The BrnT family toxin, a bacterial protein, presents a chemically mixed site, with acidic side chains scattered among aromatic rings, aliphatic patches and exposed backbone. A binder has to cover the greasy parts without stripping water from polar groups that it cannot then partner. The binder here is an antibody Fv. Every structure and outcome below comes from computation, and none has been confirmed by experiment.

Target sequence: MQFEWDEAKNLENVRKHEIDFADVPEIFEGPMLIELDERFNYGEDRWFGIGLLGNGVAVVVWIERQNDVIRIISARRANRHERQRLKQYLSY

Starting antibody: VH: EVQLVQSGAEVKKPGESLKISCKGSGYSDYYYPIAWVRQMPGKGLEWMGMIYPGSGYTRYSPSFQGQVTISADKSITTAYLQWSSLKASDTAMYYCARAHRPSLTAMGYWGQGTLVTVSS VL: DIVMTQTPLSSPVTLGQPASISCRSSQSVLSRDGIIYLSWLQQRPGQPPRLLIYKASNRFSGVPDRFSGSGAGTDFTLKISRVEAEDVGVYYCMQLFQEPFTFGGGTKVEIK

Folding the sequences together gives this model.
């Protein structure tokens, strides 16, 4: 699996959310609650996932391209409801 | 080319332990969940559970929770299925399968299967 | 749990003729945003399962175009436009929408 992103978008994400896209691949190592982003782009499916990043919970938005390429669109820390959703799934 | 190669067939007696393996090749990362699937003789397919090898986090079908242990060694791209005490009813073919994508829309790659025979 | 029901149980087919296999889920396997978590697998005699179709209608890499999938909601169909000898085997639908992930009971395709 290979990861790509727009570096201008990454710099904005670091400024706004304090998450560098270079650190985001870790979230795919573990379980996620995944759904299609409601702002669906007609060209390619845009995925939304709640998962583990570092010692916390993050939300990532990505596109699955051909040849096992993942394009990272945005990443932020999860809010309380999102953390509760993931906690409930993991604890079953 | 992605391939899953499983350990060889096993002939066991009731009460014995067993650990079978599923080794991936053609990829070296650990971003894909690995599932285990049972097929009893002459029967259909049953999802037993899955593991996220990168974290070691496991999910079990309720029917298999507490009956087996799923584990992984990400350093060698290998998942395991194990029993602490086999029963005759565990006689089956066991398949591993890898997810196609992180979105988990398909199980894209399947191992060749491991036949486990448990008889007295 | 989502129950997957396949019909027919057995489908004897003359070589070169079409085959059609149905799968019905006990509840929707469609996400709110239009993704259908329905796959079709082929298991040839003595072989492991092989992915044919995912997301109801997407052919997996290396799968011949004589295989096609369709359906929405709870009713899904796998079609083989012209059955070949190598298509003999058992076909399963599988849902990946909700754990535990579940399979249909299988449909045996055989040459008559």
């Amino acid at each position: 699996m290979q990861f790509e992103w727009d570096e201008a978008k990454n710099l904005e994400n670091v400024r706004k959310h304090e998450i560098d896209f270079a650190d985001v691949p870790e979230i795919f190592e573990g379980p996620m609650l995944i759904e299609l982003d409601e702002r669906f782009n007609y060209g390619e499916d845009r995925w939304f996932g709640i998962g583990l990043l570092g010692n916390g919970v993050a939300v990532v938005v990505w596109i699955e391209r051909q040849n096992d390429v993942i394009r990272i669109i945005s990443a932020r820390r999860a809010n309380r409801h999102e953390r509760q959703r993931l906690k409930q799934y993991l604890s079953y | 080319e992605v391939q899953l190669v499983q350990s060889g067939a096993e002939v066991k007696k009731p009460g014995e332990s067993l650990k079978i393996s599923c080794k991936g090749s053609g990829y070296s990362d650990y971003y894909y969940p690995i599932a285990w699937v049972r097929q009893m003789p002459g029967k259909g397919l049953e999802w037993m559970g899955m593991i996220y090898p990168g974290s070691g986090y496991t999910r079990y079908s309720p029917s298999f929770q507490g009956q087996v242990t799923i584990s992984a060694d990400k350093s060698i791209t290998t998942a395991y299925l194990q029993w602490s005490s086999l029963k005759a009813s565990d006689t089956a073919m066991y398949y591993c399968a890898r997810a196609h994508r992180p979105s988990l829309t398909a199980m894209g790659y399947w191992g060749q299967g491991t036949l486990v025979t448990v008889s007295s | 749990d989502i129950v997957m029901t396949q019909t027919p149980l057995s489908s004897p087919v003359t070589l070169g003729q079409p085959a059609s296999i149905s799968c019905r889920s006990s509840q929707s396997v469609l996400s709110r945003d239009g993704i259908i978590y329905l796959s079709w697998l082929q298991q040839r005699p003595g072989q492991p399962p092989r992915l044919l179709i995912y997301k109801a209608s997407n052919r997996f890499s290396g799968v011949p175009d004589r295989f096609s999938g369709s359906g929405a909601g709870t009713d899904f169909t796998l079609k083989i436009s012209r059955v070949e000898a190598e298509d003999v085997g058992v076909y399963y639908c599988m849902q990946l929408f909700q754990e535990p992930f579940t399979f249909g009971g299988g449909t045996k395709v055989e040459i008559k």

Residues are numbered sequentially along each chain, not by an antibody scheme. Each candidate is built on and compared with the parent, the best design so far.

## Candidate 1

Is binding lost with heavy-chain tyrosine 52 to histidine and serine 55 to leucine?

Prediction: Yes, it declines sharply. In the parent's CDR-H2, Tyr52 rests on target Gly30 and Pro31, while Ser55 shares a backbone hydrogen bond with target Glu29. The candidate cannot be placed reliably, so contacts do not show which replacement is responsible.

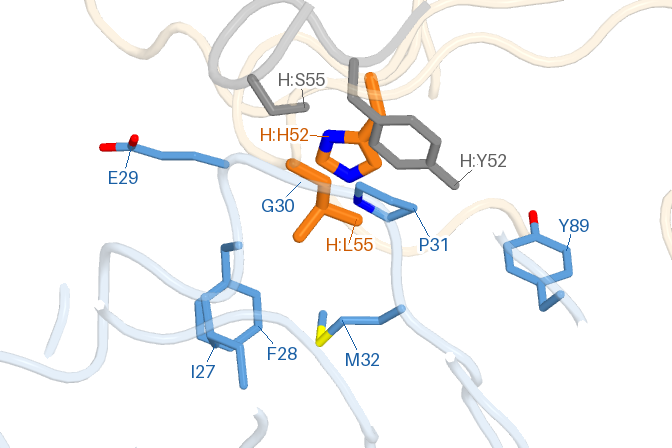
Heavy-chain tyrosine 52 to histidine and serine 55 to leucine, overlaid on the parent's pose near target Glu29, Gly30 and Pro31, with old side chains gray, new ones orange and target residues blue. Dashes in these pictures mark polar contacts in a single prediction; the discussion ignores those that don't recur across predictions.

## Candidate 2

After heavy-chain tyrosine 30 to threonine and arginine 101 to glutamine, does the antibody bind more or less avidly?

Prediction: More avidly, it seems, and both replacements carry forward. In CDR-H1, Thr30 hydrogen-bonds to target Glu29, which tyrosine only leaned against, and heavy-chain Tyr52 now touches that glutamate too. In CDR-H3, Gln101 stays against target Glu64 but gives up arginine's bond to the backbone of target Arg65. A short hydroxyl side chain may suit the acidic neighbor, though either replacement could drive the gain.

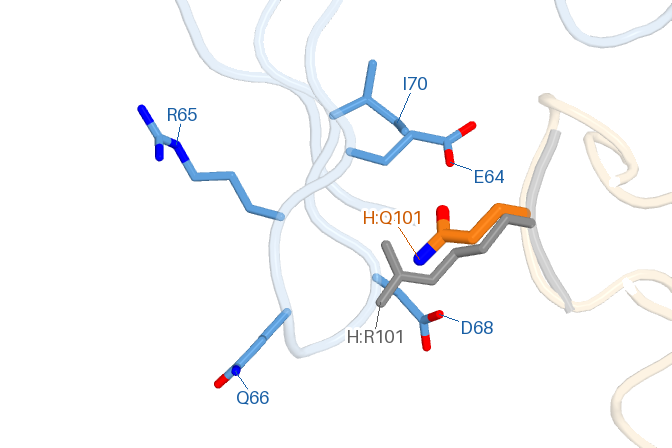
Heavy-chain arginine 101 to glutamine, beside target Glu64 and Arg65.

## Candidate 3

What would you expect from heavy-chain proline 102 to glutamate and light-chain tyrosine 37 to arginine?

Prediction: Probably much weaker binding, with no dependable pose. Heavy-chain Pro102 nestles against target Met1, Phe28 and Ile70, and light-chain Tyr37 grazes target Ile34 and Trp47. Both replacements bring charge to nonpolar surfaces, where shedding water is presumably costly.

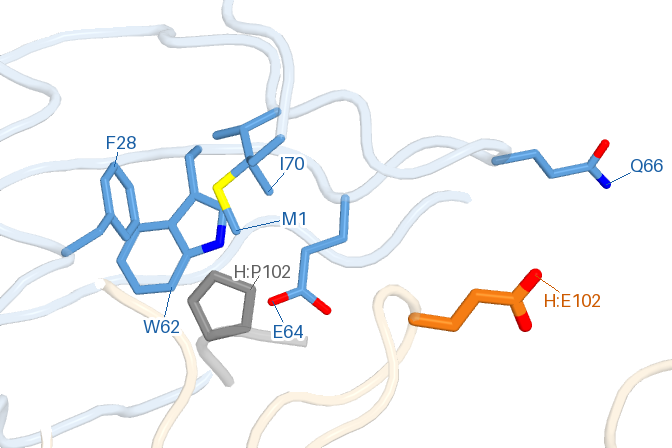
Heavy-chain proline 102 to glutamate, overlaid on the parent's pose near target Met1, Phe28 and Ile70.

## Candidate 4

What is the verdict on heavy-chain serine 55 to proline and threonine 105 to aspartate?

Prediction: Highly detrimental, and no convincing complex forms. Proline lacks both the amide hydrogen and the hydroxyl with which Ser55 can bond to the backbone of target Glu29. Aspartate puts a charge where Thr105 lies against target Trp47. Either could explain the loss.

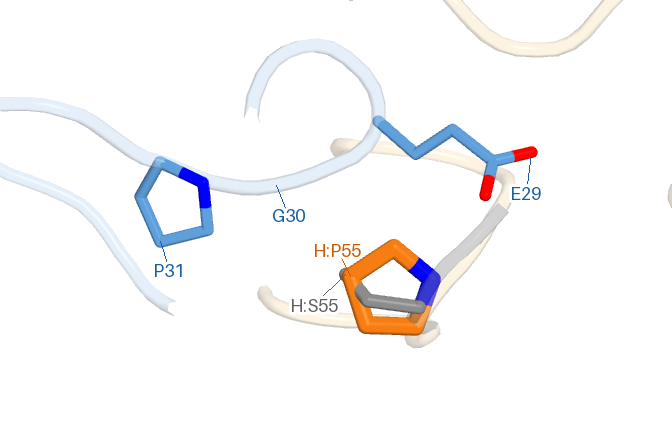
Heavy-chain serine 55 to proline, beside target Glu29, Gly30 and Pro31.

## Candidate 5

How is binding affected by heavy-chain tyrosine 52 to phenylalanine and light-chain valine 29 to leucine?

Prediction: It isn't, really, and the parent stays. Heavy-chain Phe52 still covers target Gly30 and Pro31, though no longer Glu29, suggesting that the hydroxyl is dispensable. Light-chain position 29 has no lasting contact either way. Light-chain Arg32 loses both a salt bridge to target Glu35 and an unfavorable approach to target Arg85, changes that may cancel.

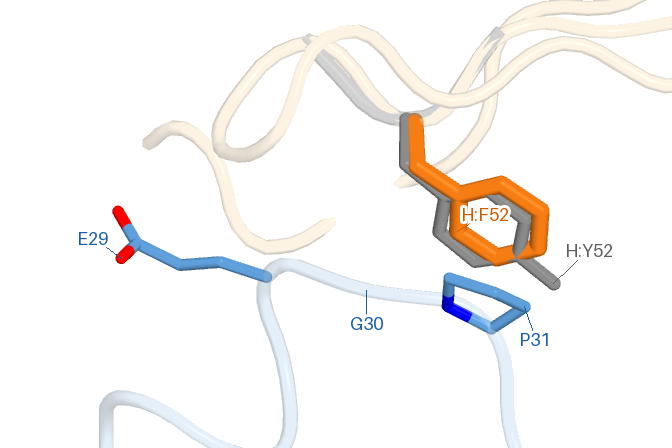
Heavy-chain tyrosine 52 to phenylalanine, beside target Glu29, Gly30 and Pro31.

## Candidate 6

Does the candidate with heavy-chain serine 103 to glycine and light-chain aspartate 33 to glutamate retain less affinity than the parent?

Prediction: Yes, far less, and its placement is uncertain. Heavy-chain Ser103 touches target Trp47 and bonds to target Glu64 through both backbone and side chain; glycine removes the hydroxyl and may loosen the loop. Light-chain Asp33 sits on target Leu36 near Glu35 and Glu38, where a longer acid could increase repulsion.

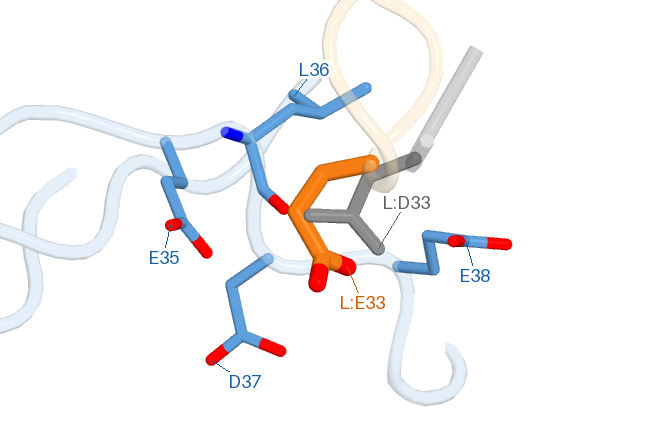
Light-chain aspartate 33 to glutamate, beside target Glu35, Leu36 and Glu38.

## Candidate 7

Is binding lost with heavy-chain serine 55 to aspartate and proline 102 to valine?

Prediction: Yes, it falls steeply, leaving no trustworthy pose. Aspartate brings negative charge to where Ser55 meets target Glu29. Valine remains nonpolar but lacks the ring that may shape CDR-H3 against target Phe28 and Ile70. The two effects cannot be separated.

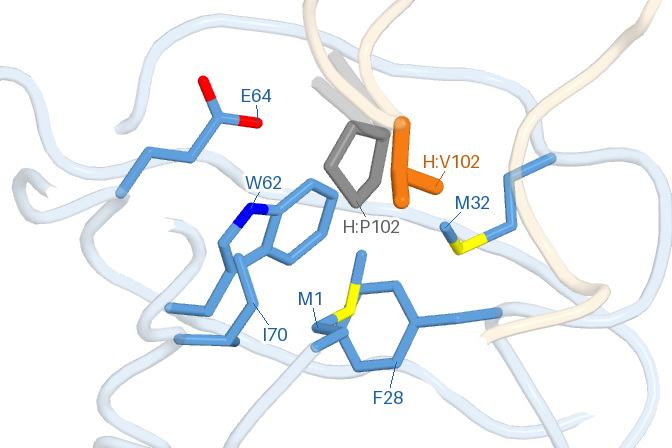
Heavy-chain proline 102 to valine, overlaid on the parent's pose near target Met1, Phe28 and Ile70.

## Candidate 8

After heavy-chain aspartate 29 to phenylalanine and serine 55 to arginine, is binding more or less avid?

Prediction: More avid, it seems, making this the new parent. Arg55 keeps the backbone bond to target Glu29, adds a salt bridge to target Glu26 and lies along target Glu29, Gly30 and Leu52. Its long stem and positive tip plausibly suit this partly acidic, partly greasy patch. Phe29 gives up aspartate's hold on target Met1, but heavy-chain Ser28 takes over. Packing against target Glu29 also passes from heavy-chain Tyr52 to Thr30.

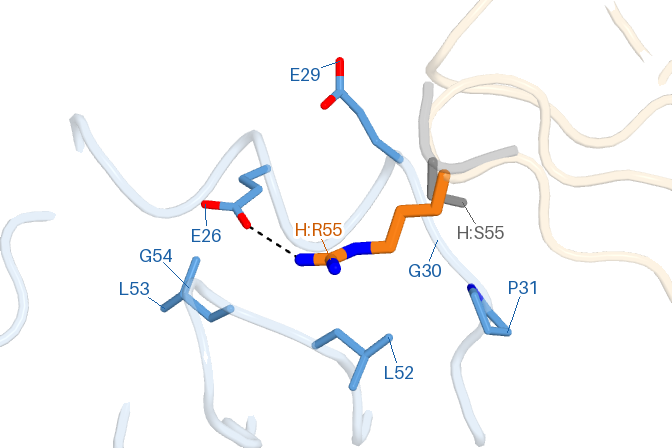
Heavy-chain serine 55 to arginine, beside target Glu26, Glu29 and Leu52.

## Candidate 9

What would you expect heavy-chain tyrosine 52 to asparagine and arginine 55 to tyrosine to do to binding?

Prediction: Probably weaken it greatly. No reliable complex emerges, but asparagine offers no ring to cover target Gly30 and Pro31, and tyrosine cannot reproduce arginine's salt bridge to target Glu26. Both may contribute.

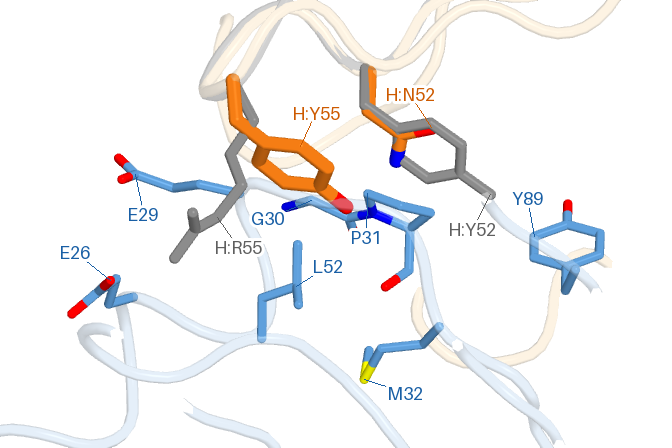
Heavy-chain tyrosine 52 to asparagine and arginine 55 to tyrosine, overlaid on the parent's pose near target Glu26, Gly30 and Pro31.

## Candidate 10

What is the verdict on heavy-chain tyrosine 31 to arginine and arginine 59 to tyrosine?

Prediction: Detrimental. Tyr31 spreads across target Met1, Phe3, Pro25, Phe28 and Glu29. Arg31 gains a salt bridge to that glutamate but loses target Phe28, and may fit this largely nonpolar patch less well than a ring. Meanwhile, Tyr59 merely brushes target Tyr92, forfeiting arginine's hydrogen bonds to target Tyr89.

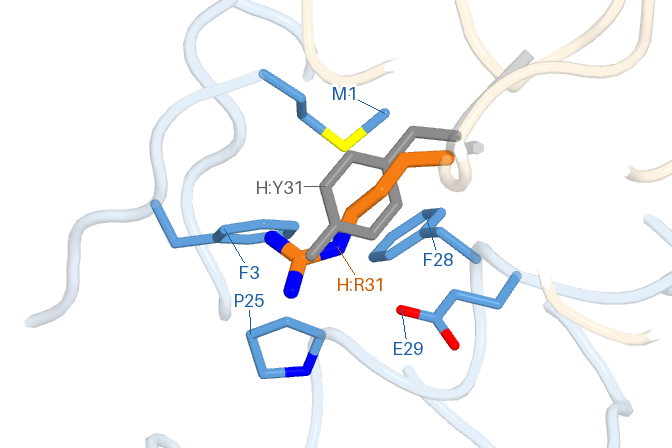
Heavy-chain tyrosine 31 to arginine, beside target Phe3, Pro25, Phe28 and Glu29.

## Candidate 11

How is binding affected by heavy-chain tyrosine 52 to phenylalanine and arginine 55 to serine?

Prediction: Negatively. Phe52 preserves the contacts with target Gly30 and Pro31. Ser55 keeps the backbone bond to target Glu29 but loses arginine's packing and its salt bridge to target Glu26. Since candidate 5 tolerates Phe52, losing Arg55 is the likelier cause.

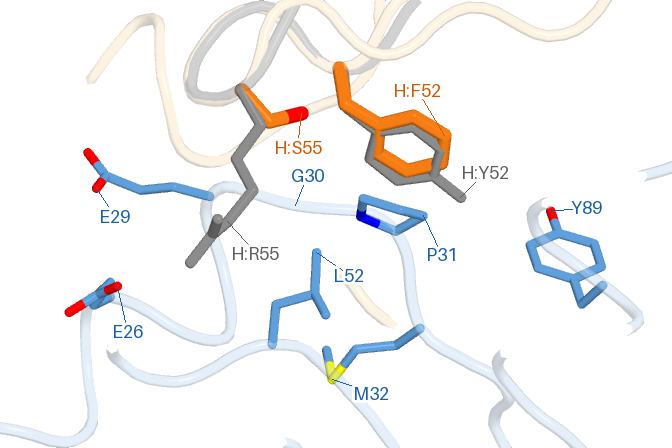
Heavy-chain tyrosine 52 to phenylalanine and arginine 55 to serine, beside target Glu26, Glu29 and Pro31.

## Candidate 12

Does the candidate with heavy-chain tyrosine 52 to methionine and light-chain lysine 55 to asparagine retain less affinity than the parent?

Prediction: Yes, it retains less. Heavy-chain Met52 still reaches target Gly30 and Pro31, but heavy-chain Arg55 no longer packs against target Glu29. Light-chain Asn55 loses lysine's salt bridge to target Asp45 and finds no steady partner. The missing charge pair, the missing ring or both may be responsible.

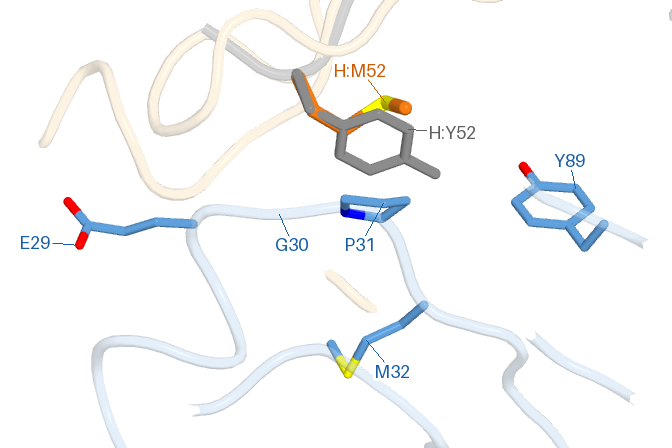
Heavy-chain tyrosine 52 to methionine, beside target Gly30 and Pro31.

## Candidate 13

Is binding lost with heavy-chain tyrosine 32 to phenylalanine and arginine 59 to leucine?

Prediction: No, it improves, and both replacements join the parent. Phe32 stays on target Met1 and trades a hydrogen bond to target Asp68 for simple packing. Leu59 only skims target Tyr89 and Tyr92, whereas arginine presses on both and bonds to the first. With hydrogen bonds lost at both positions, the contacts do not explain the gain.

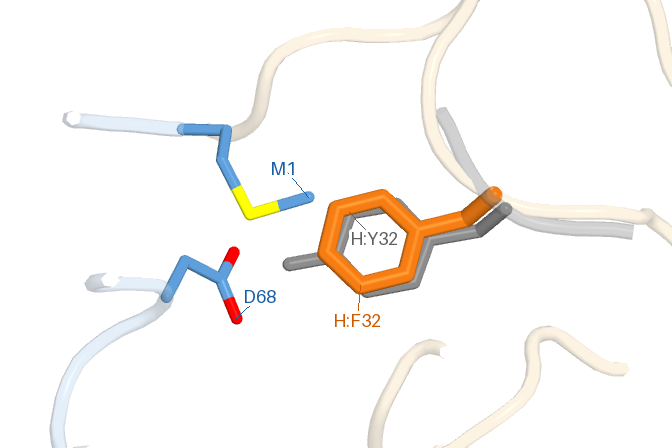
Heavy-chain tyrosine 32 to phenylalanine, beside target Met1 and Asp68.

## Candidate 14

After heavy-chain leucine 59 to arginine and serine 103 to histidine, does the antibody bind more or less avidly?

Prediction: Less avidly, it seems. His103 lies against target Ile34 and Trp47 but loses both of serine's hydrogen bonds to target Glu64. Heavy-chain Phe32 and Arg98 also let go of target Asp68. These losses may outweigh the new bonds from Arg59 to the backbone of target Leu90 and Tyr92, and from light-chain Asp33 to that of target Leu36.

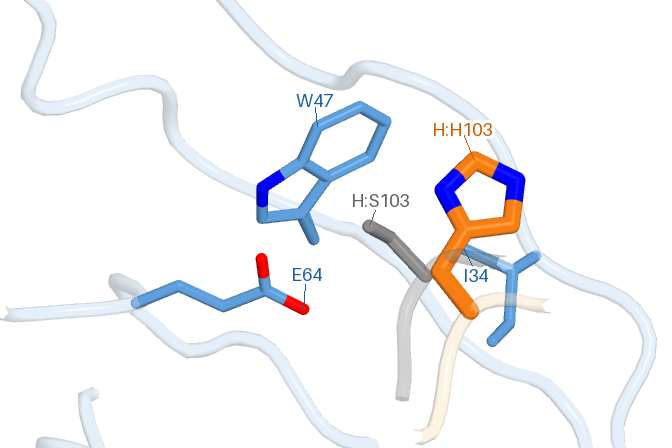
Heavy-chain serine 103 to histidine, beside target Ile34, Trp47 and Glu64.

## Candidate 15

What would you expect from heavy-chain tyrosine 57 to phenylalanine and serine 103 to histidine?

Prediction: Probably far weaker binding. Phe57 still rests on target Pro31 and Leu90 but cannot bond to that leucine's backbone. His103 again forfeits the bonds to target Glu64, and heavy-chain Thr105 leaves target Trp47, among other packing losses. Removing polar anchors from two loops may compound the damage.

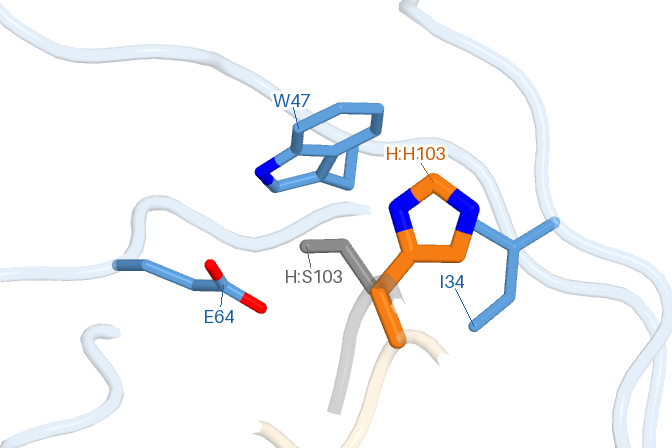
Heavy-chain serine 103 to histidine, with target Ile34, Trp47 and Glu64.

## Candidate 16

What is the verdict on heavy-chain serine 28 to isoleucine and arginine 55 to tyrosine?

Prediction: Highly detrimental, with no credible bound arrangement. Isoleucine puts nonpolar bulk where Ser28 bonds to the backbone of target Met1, and tyrosine removes the charge paired with target Glu26. Both candidates carrying Tyr55 fare badly, though neither tests it alone.

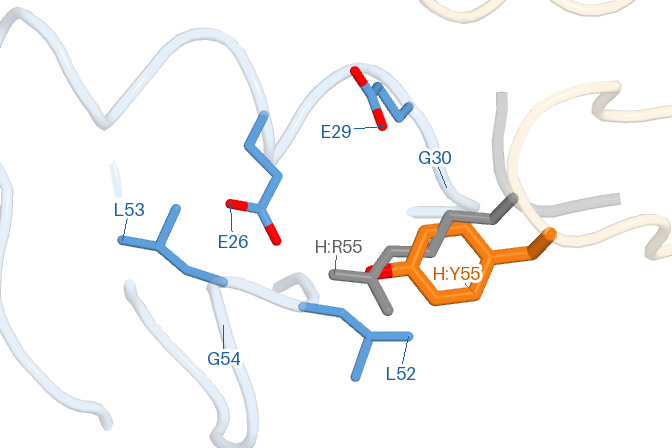
Heavy-chain arginine 55 to tyrosine, beside target Glu26, Glu29 and Leu52.

## Candidate 17

How is binding affected by heavy-chain tyrosine 52 to phenylalanine and tyrosine 57 to phenylalanine?

Prediction: Negatively, so the parent stays. Both rings keep their packing around target Pro31, but the bond from Tyr57 to the backbone of target Leu90 disappears. Given that candidate 5 tolerates Phe52, the hydroxyl at position 57 appears to be the one that matters.

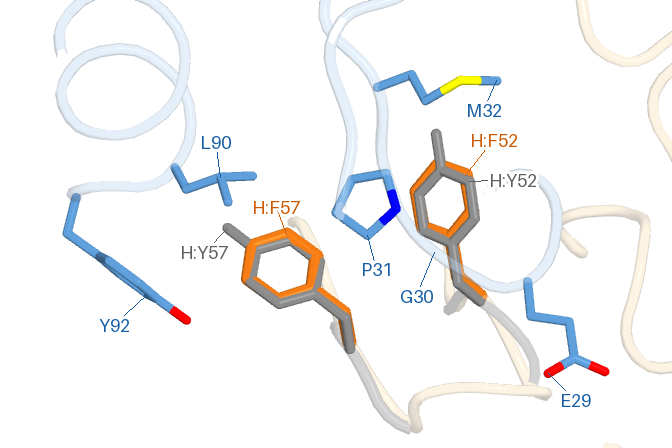
Heavy-chain tyrosines 52 and 57 to phenylalanine, beside target Gly30, Pro31 and Leu90.

## The resulting design

Candidate 13 is the overall best, predicted to bind far better than the start, with moderate confidence in its modelled interface. It carries heavy-chain Phe29, Thr30, Phe32, Arg55, Leu59 and Gln101, and its light chain is unchanged.

Final antibody: VH: EVQLVQSGAEVKKPGESLKISCKGSGYSFTYFPIAWVRQMPGKGLEWMGMIYPGRGYTLYSPSFQGQVTISADKSITTAYLQWSSLKASDTAMYYCARAHQPSLTAMGYWGQGTLVTVSS VL: DIVMTQTPLSSPVTLGQPASISCRSSQSVLSRDGIIYLSWLQQRPGQPPRLLIYKASNRFSGVPDRFSGSGAGTDFTLKISRVEAEDVGVYYCMQLFQEPFTFGGGTKVEIK

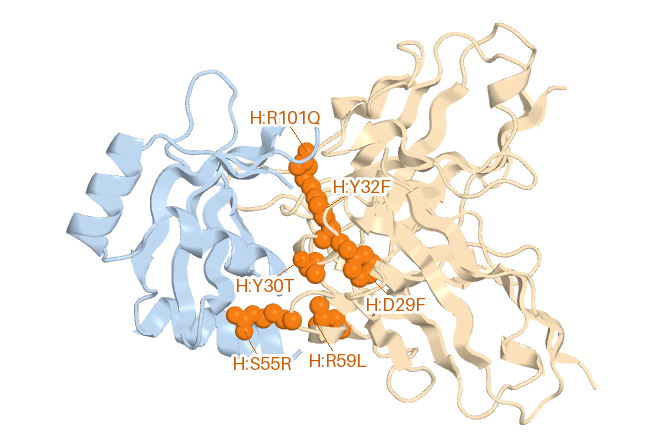
The whole final complex, with the target pale blue, the antibody pale orange and side chains that differ from the start as orange spheres.

## What does this target want from a binder?

Because the replacements come in pairs, preferences at single positions are inferences. On the heavy chain, the predictions favor arginine at 55, reaching target Glu26, and hydroxyl groups with specific partners: Thr30 with target Glu29, Tyr57 with the backbone of target Leu90, and Ser103 with target Glu64. They also favor rings over the nonpolar patches, with heavy-chain Tyr31 and Pro102 against target Phe28, and tyrosine or phenylalanine at 52 against target Pro31. Heavy-chain Phe32 and Leu59 do well together, for unclear reasons. On the light chain, the best design keeps Ile35 on target Leu36 and Trp47, and Lys55 paired with target Asp45.

The predictions argue against charge at heavy-chain packing positions 31, 102 and 105, against glycine or histidine at 103, and against leucine, proline, aspartate or tyrosine at 55. They favor matching each side chain to its patch over simply adding polar bonds, since a candidate can gain a salt bridge and still fall behind.